# Designing a minibinder against a Methanosarcinales nucleotidyl transferase domain protein

The target is a polymerase nucleotidyl transferase domain-containing protein from Methanosarcinales.

Target sequence: MKTVWRSRDMKRDFEMFKDDALGIILFGSSARMEDVERSDMDICIVRPANDGLLTGMNRMLGGKYDIKVFENLPLYIMIEIIHDHKIIYGDDIELSAYFYRFRRLWADMVPRVEYNQFDSVGERMILRKRWLHEKKTILGEAGIF

Starting binder: DVLKNFLEQKEDLKKWKKQYKELKKKAKKTGDPNDKFRAKLFGKFYKGAVKEFIDLAKKIRKRIKEENQ

Structure prediction before any mutation:
């Protein structure tokens, strides 16, 4: 009952935005149903159709949800979301195909990762530079479809 | 397309399984913290990729079954 109630509330809240992105997804502890008291509802917009979508969502829903854009996240965070999320809106097969492109990129990058890379400002800047180049390629190819 | 993506994932799982084994072997041989971290990180990734591939296969089979009805 409570799980069904929260799912219906999220679908109602995001319905006006359902066609403005490839997906709208729930992630984090709330997606794993491990939340106990301090449930911050972490929402991720996947491939927004326009640059104003996040601002519009935050204006209406930002007090209730912590809303992020998938494509602006560091790759290691993207991979965590891909592995553990629930779909509020979006076609699951299309999302799976889109997410796979980032999994392939991650597989290529892991053998080059240094032990403290994610905790180092210098390493985050190096990953960010390479990531921005690869992200542009992935987004360009996805846009062709 | 969905079929092309599915077949690519299947082939990649074969390559990633081999790569995971090689990373584990190197980590054991060298003992280097970077090699240990890479093996651990790739292992987590590989196990997740297997699960996601199985889930995708189920979704595709369900979609095909629905379309034939």
């Amino acid at each position: 009952m409570k799980t069904v109630w929260r799912s219906r509330d999220m679908k109602r809240d995001f319905e006006m935005f359902k066609d403005d992105a490839l997906g709208i997804i729930l992630f984090g502890s709330s997606a794993r149903m491990e939340d106990v008291e301090r449930s911050d509802m972490d929402i991720c917009i996947v491939r927004p159709a326009n640059d104003g979508l996040l601002t519009g969502m935050n204006r209406m829903l930002g007090g209730k949800y912590d809303i992020k854009v998938f494509e602006n996240l560091p790759l290691y965070i993207m991979i965590e979301i891909i592995h553990d999320h629930k779909i509020i809106y979006g076609d699951d097969i299309e999302l799976s195909a889109y997410f796979y492109r980032f999994r392939r990129l991650w597989a290529d990058m892991v053998p080059r990762v240094e032990y403290n890379q994610f905790d180092s400002v210098g390493e985050r800047m190096i990953l960010r530079k390479r990531w921005l180049h690869e992200k542009k390629t992935i987004l360009g190819e996805a846009g062709i479809f | 397309d969905v079929l092309k993506n599915f077949l690519e994932q299947k082939e990649d799982l074969k390559k990633w399984k081999k790569q995971y084994k090689e990373l584990k072997k190197k980590a054991k041989k060298t003992g280097d913290p970077n090699d240990k971290f890479r093996a651990k990180l790739f292992g987590k990734f590989y196990k997740g990729a297997v699960k996601e591939f199985i889930d995708l296969a189920k979704k595709i089979r369900k979609r095909i079954k629905e379309e034939n009805q």

All structures and binding outcomes here are computed predictions, with no experiment behind them.

## The target surface from S96 to V113

The first mutant carries F42E, replacing a phenylalanine in binder helix 2 that rests against the target's A107 and V110. The edit seems, in the prediction, to hurt binding severely. No reliable complex emerges, probably because a carboxylate is costly to bury against these nonpolar side chains.

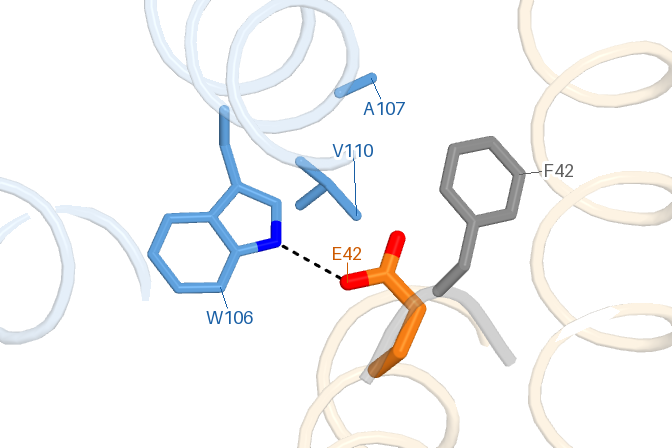
F42E beside target W106, A107 and V110, with the old side chain gray, the new one orange and target residues blue. Each close-up shows one of several predicted models, with close polar atoms joined by dashes; some don't hold up in repeat predictions, and the text doesn't count them.

Q9L changes a helix 1 glutamine that lies against the target's Y100 and hydrogen bonds to its R103. The mutant is expected to fall short of the starting design in binding. Leucine still touches Y100 but cannot bond to R103, which suggests that the polar amide matters.

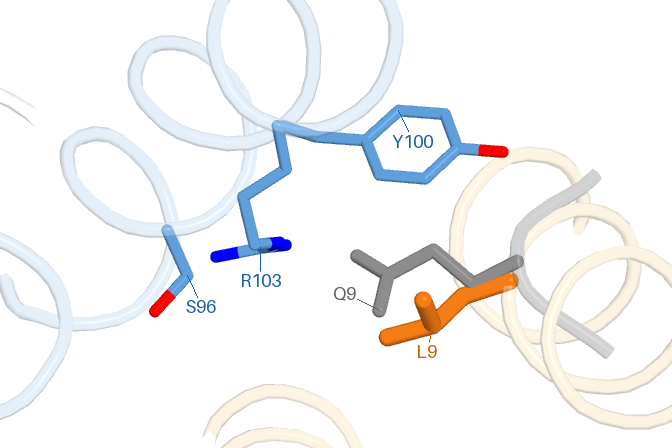
Q9L with target S96, Y100 and R103.

F45V shortens a helix 2 side chain that touches the target's R103, W106 and A107. The binder's predicted grip tightens, and this becomes the best design so far. Valine touches only A107, while the binder's F42 now reaches target P111. Removing the ring may let the helix settle more comfortably.

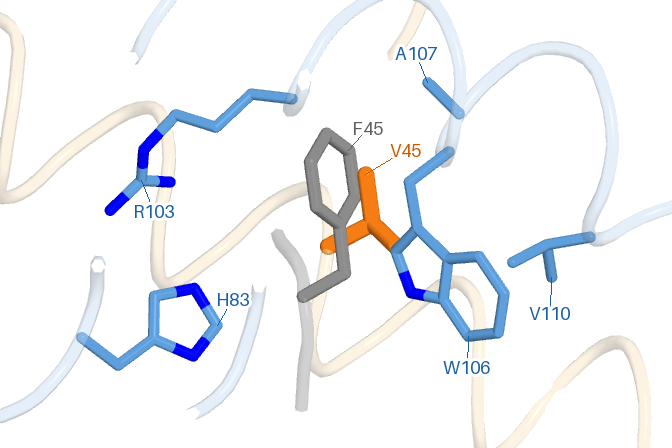
F45V with target R103, W106, A107 and V110.

On this new background, R38E replaces an arginine that contacts the target's P111 and V113 and hydrogen bonds to the backbone of both. The edit greatly impairs modelled binding. Only the P111 contact survives. Glutamate cannot donate hydrogen bonds to backbone carbonyls, and its charge may also be repelled by the target's nearby E114.

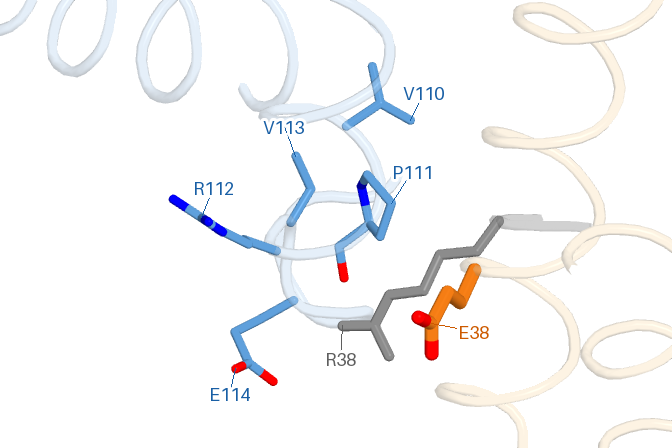
R38E with target P111, V113 and E114.

V45I adds one carbon to the valine that touches the target's A107. Introducing it is predicted to lower binding. Isoleucine contacts target W106 instead, and the binder's F42 loses target P111. Since both isoleucine and phenylalanine fare worse than valine, space here appears limited.

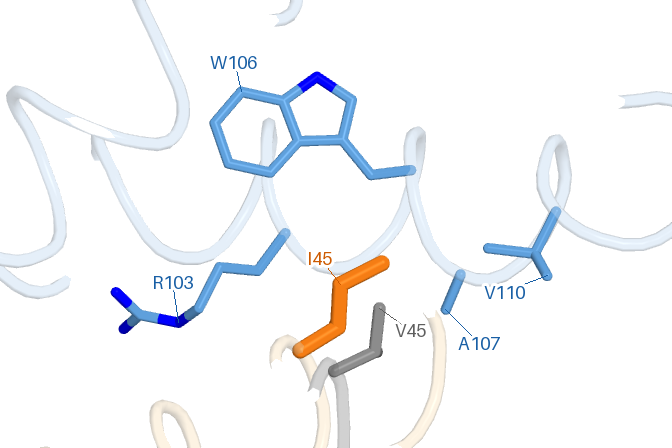
V45I with target W106, A107 and V110.

R38F puts an aromatic ring in place of the arginine bonded to the target backbone at P111 and V113. In the model, this seems to hurt binding badly. The binder finds no dependable placement. Neither replacement at this position can donate side-chain hydrogen bonds, so those bonds are probably what makes arginine valuable.

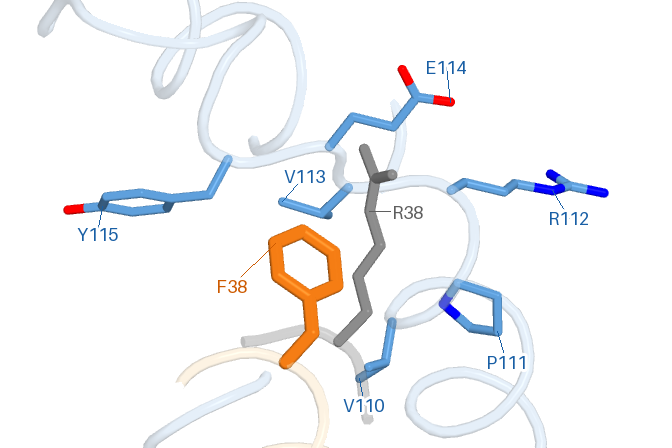
R38F with target V110, P111, V113 and E114.

## The patch around target D92 and I93

L56E alters a helix 2 leucine that only grazes the target's I93 and S96. Given this edit, the binder is expected to hold the target less well than the best design so far. Glutamate gains a hydrogen bond to S96, which may not repay the cost of placing a charge beside nonpolar I93.

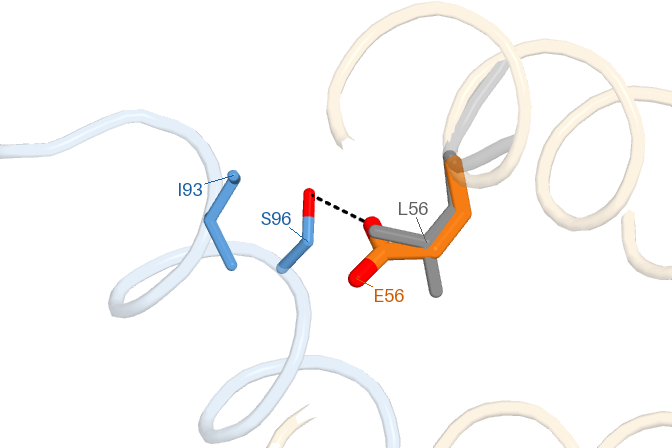
L56E with target I93 and S96.

K59R exchanges a lysine lying against the target's D92 and I93 for another basic residue. The predicted grip stays about as it was, and the edit is not kept. Arginine retains both contacts and adds a salt bridge to D92, but the binder's E8 loses one to target R104, perhaps offsetting the gain.

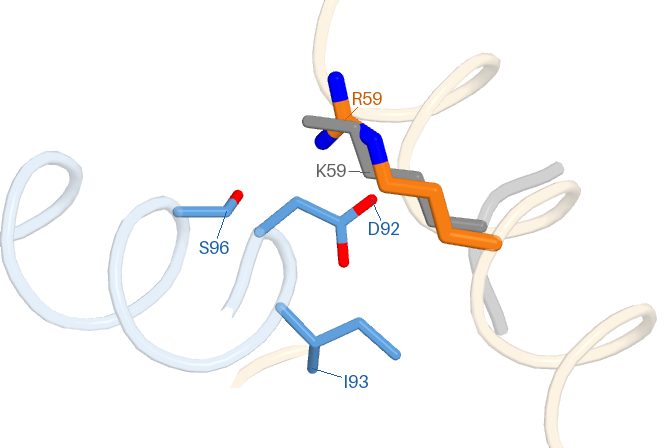
K59R with target D92, I93 and S96.

K59S replaces the same lysine, against target D92 and I93, with a short polar residue. It improves computed binding and joins F45V in the best design so far. Serine hydrogen bonds to D92, and the binder's W16, K51 and E52 gain contacts with target R103, H83 and I82, respectively. A short side chain may allow a closer fit than either long one.

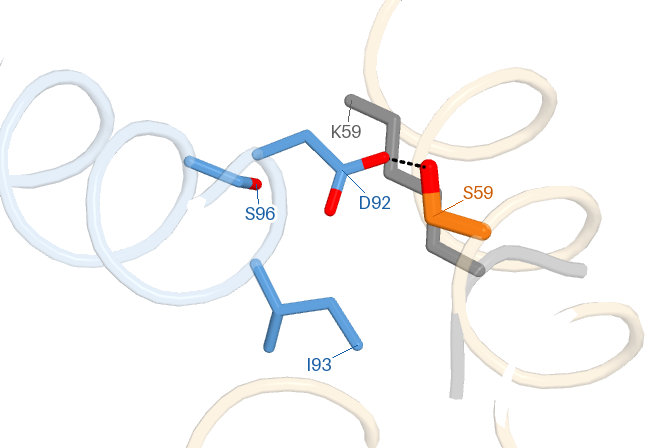
K59S with target D92, I93 and S96.

## Helix 2 against target H83 and V110

F42Y adds a hydroxyl to the ring that now touches the target's A107, V110 and P111. Introducing it is predicted to raise binding, and it is carried forward. Tyrosine keeps the same partners, so local contacts do not explain the gain. Changes elsewhere are mixed: the binder's Q9 gains a hydrogen bond to target R103, while its D12 loses a salt bridge to target R104.

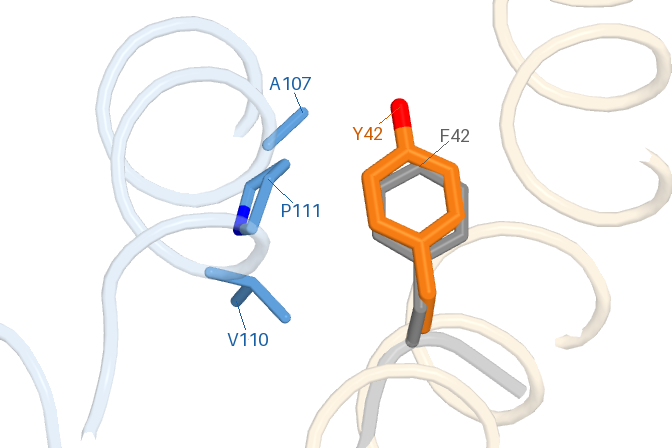
F42Y with target A107, V110 and P111.

G48W places a large side chain where glycine scarcely reaches the target's H83. The edit seems not to matter for predicted binding and is set aside. Tryptophan lies against target I79 and H83 and hydrogen bonds to the latter. The site apparently has room for bulk without rewarding it.

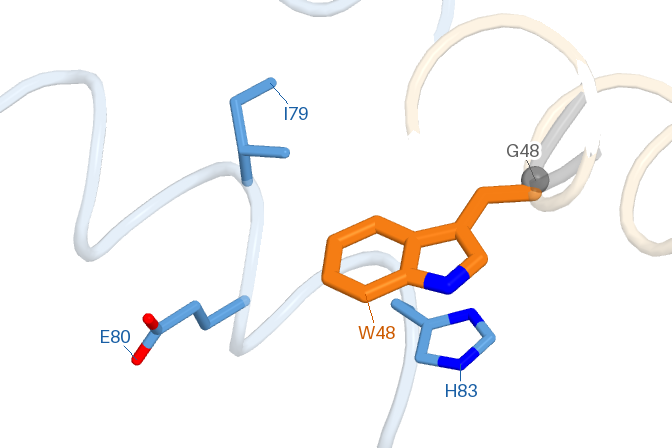
G48W with target I79, E80 and H83.

L41F enlarges a leucine that rests on the target's W106 and V110. This mutant is expected to bind far more weakly than the best design so far. Phenylalanine keeps both partners, but the binder's E8 and Q9 lose contacts with target Y100 and S96, respectively. The rigid ring may shift the whole binder, although the contacts hardly account for so large a decline.

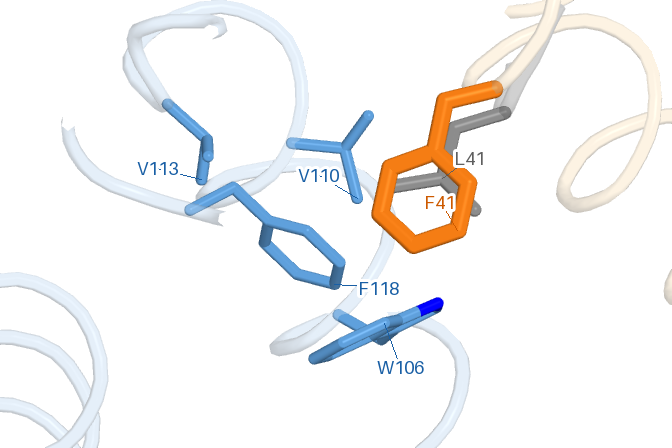
L41F with target W106, V110, V113 and F118.

## Helix 1 and the target stretch from W106 to F118

E8I replaces a helix 1 glutamate that touches the target's Y100 and hydrogen bonds to it through the binder backbone. The modelled grip loosens. Isoleucine merely brushes target Y100 and R104. Its branching may disturb the local fit, and it gives up a negative charge near R104.

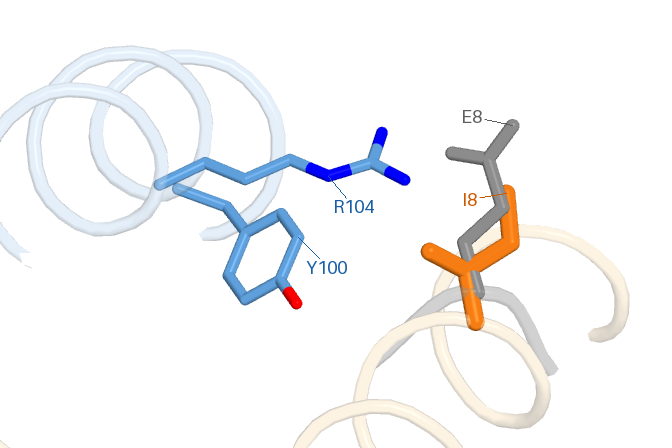
E8I with target Y100 and R104.

F37R changes a helix 2 phenylalanine nestled against the target's V113, E114, Y115 and F118. The edit impairs predicted binding. Arginine loses these contacts and only grazes target D119, probably because a charged side chain is a poor match for this largely hydrophobic loop surface.

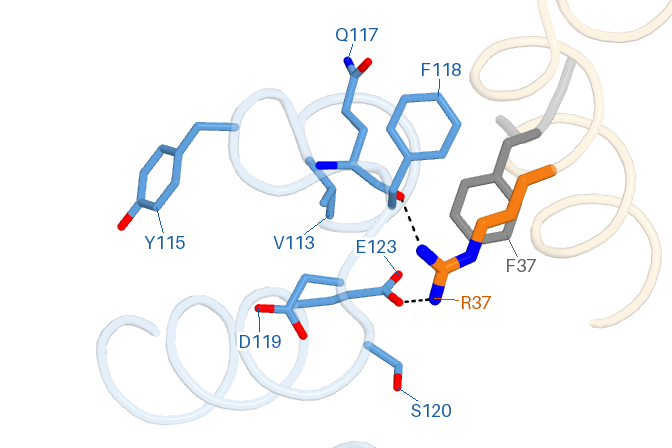
F37R with target V113, Y115, F118 and D119.

W16E removes a helix 1 tryptophan that lies across the target's R103, R104 and A107. Introducing it is predicted to leave binding roughly intact, and the best design so far stands. Glutamate makes only faint contact with A107. The ring may contribute little, or attraction to the nearby arginines may compensate for its loss.

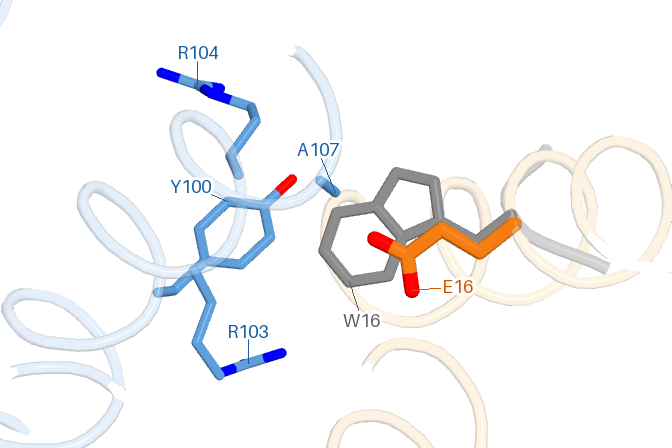
W16E with target R103, R104 and A107.

L41I swaps the leucine on target W106 and V110 for its isomer. This seems to hurt modelled binding. Isoleucine keeps V110 but loses W106. Together with L41F, the result suggests that this site needs leucine's shape as well as its hydrophobicity.

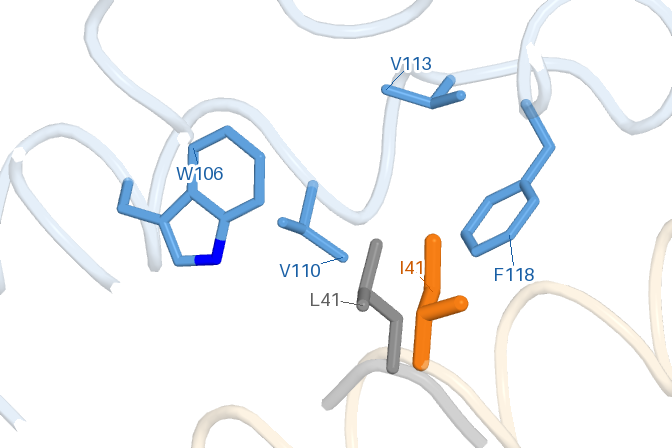
L41I with target W106, V110, V113 and F118.

F37Q substitutes a neutral amide for the ring that contacts target V113, E114, Y115 and F118. The mutant is expected to fall short of the best design so far in binding. Glutamine touches only Y115. As with arginine, the binder's N34 and R38 also lose some packing against the loop, so the ring probably helps seat its neighbours.

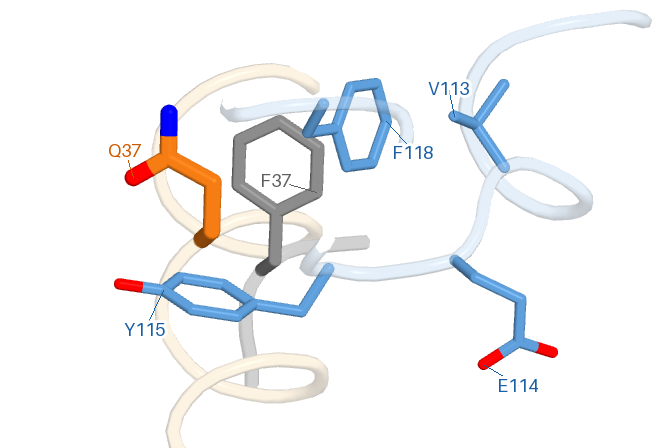
F37Q with target V113, E114, Y115 and F118.

N34F replaces an asparagine that touches the target's E114 and hydrogen bonds to the backbone of its Y115. The binder's computed hold weakens. Phenylalanine spreads across target V113, E114, Y115 and F118, but the broader contact apparently cannot replace the backbone hydrogen bond.

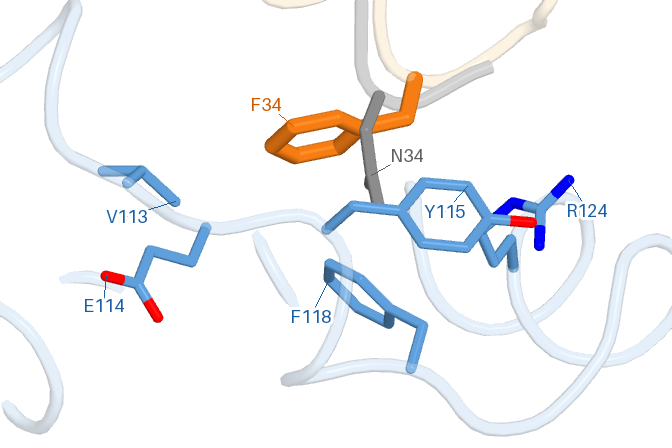
N34F with target V113, E114, Y115 and F118, showing the old binder overlaid on the new pose.

## What the target favors

The best design overall carries F42Y/F45V/K59S. Its interface is modelled with confidence, and it is predicted to bind far better than the starting design.

Final binder: DVLKNFLEQKEDLKKWKKQYKELKKKAKKTGDPNDKFRAKLYGKVYKGAVKEFIDLAKSIRKRIKEENQ

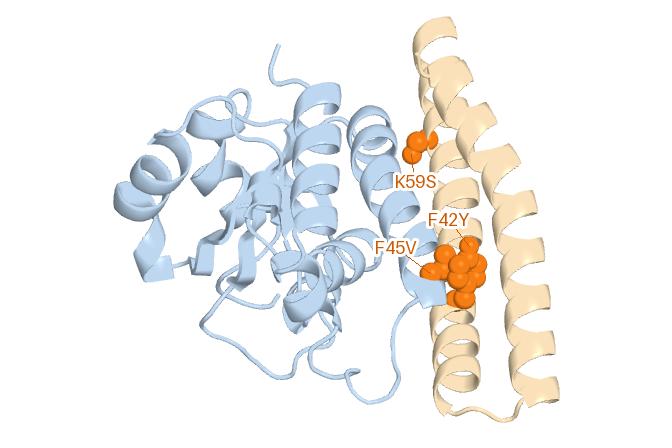
The final complex, with the target pale blue, the binder pale orange and side chains that differ from the start as orange spheres.

The predictions favor an interface carried mainly by binder helix 2. They call for an aromatic ring at position 37 against the target's V113 to F118 loop, leucine at 41 against target W106 and V110, and an aromatic at 42, preferably tyrosine, over target A107, V110 and P111. The binder's R38 and N34 supply hydrogen bonds to the target backbone, and losing R38 is especially costly.

Small side chains are favored at two binder positions: valine at 45, facing target A107, and serine at 59, bonded to target D92. Leucine is preferred to glutamate at 56, beside target I93. On helix 1, the polar E8 and Q9 suit the surface around target Y100 better than the aliphatic replacements tried, while binder positions 16 and 48 each tolerate a drastic change.

The predictions argue against charge on the hydrophobic patches, extra bulk at binder positions 41 and 45, and trading hydrogen bonds to the target backbone for nonpolar contact.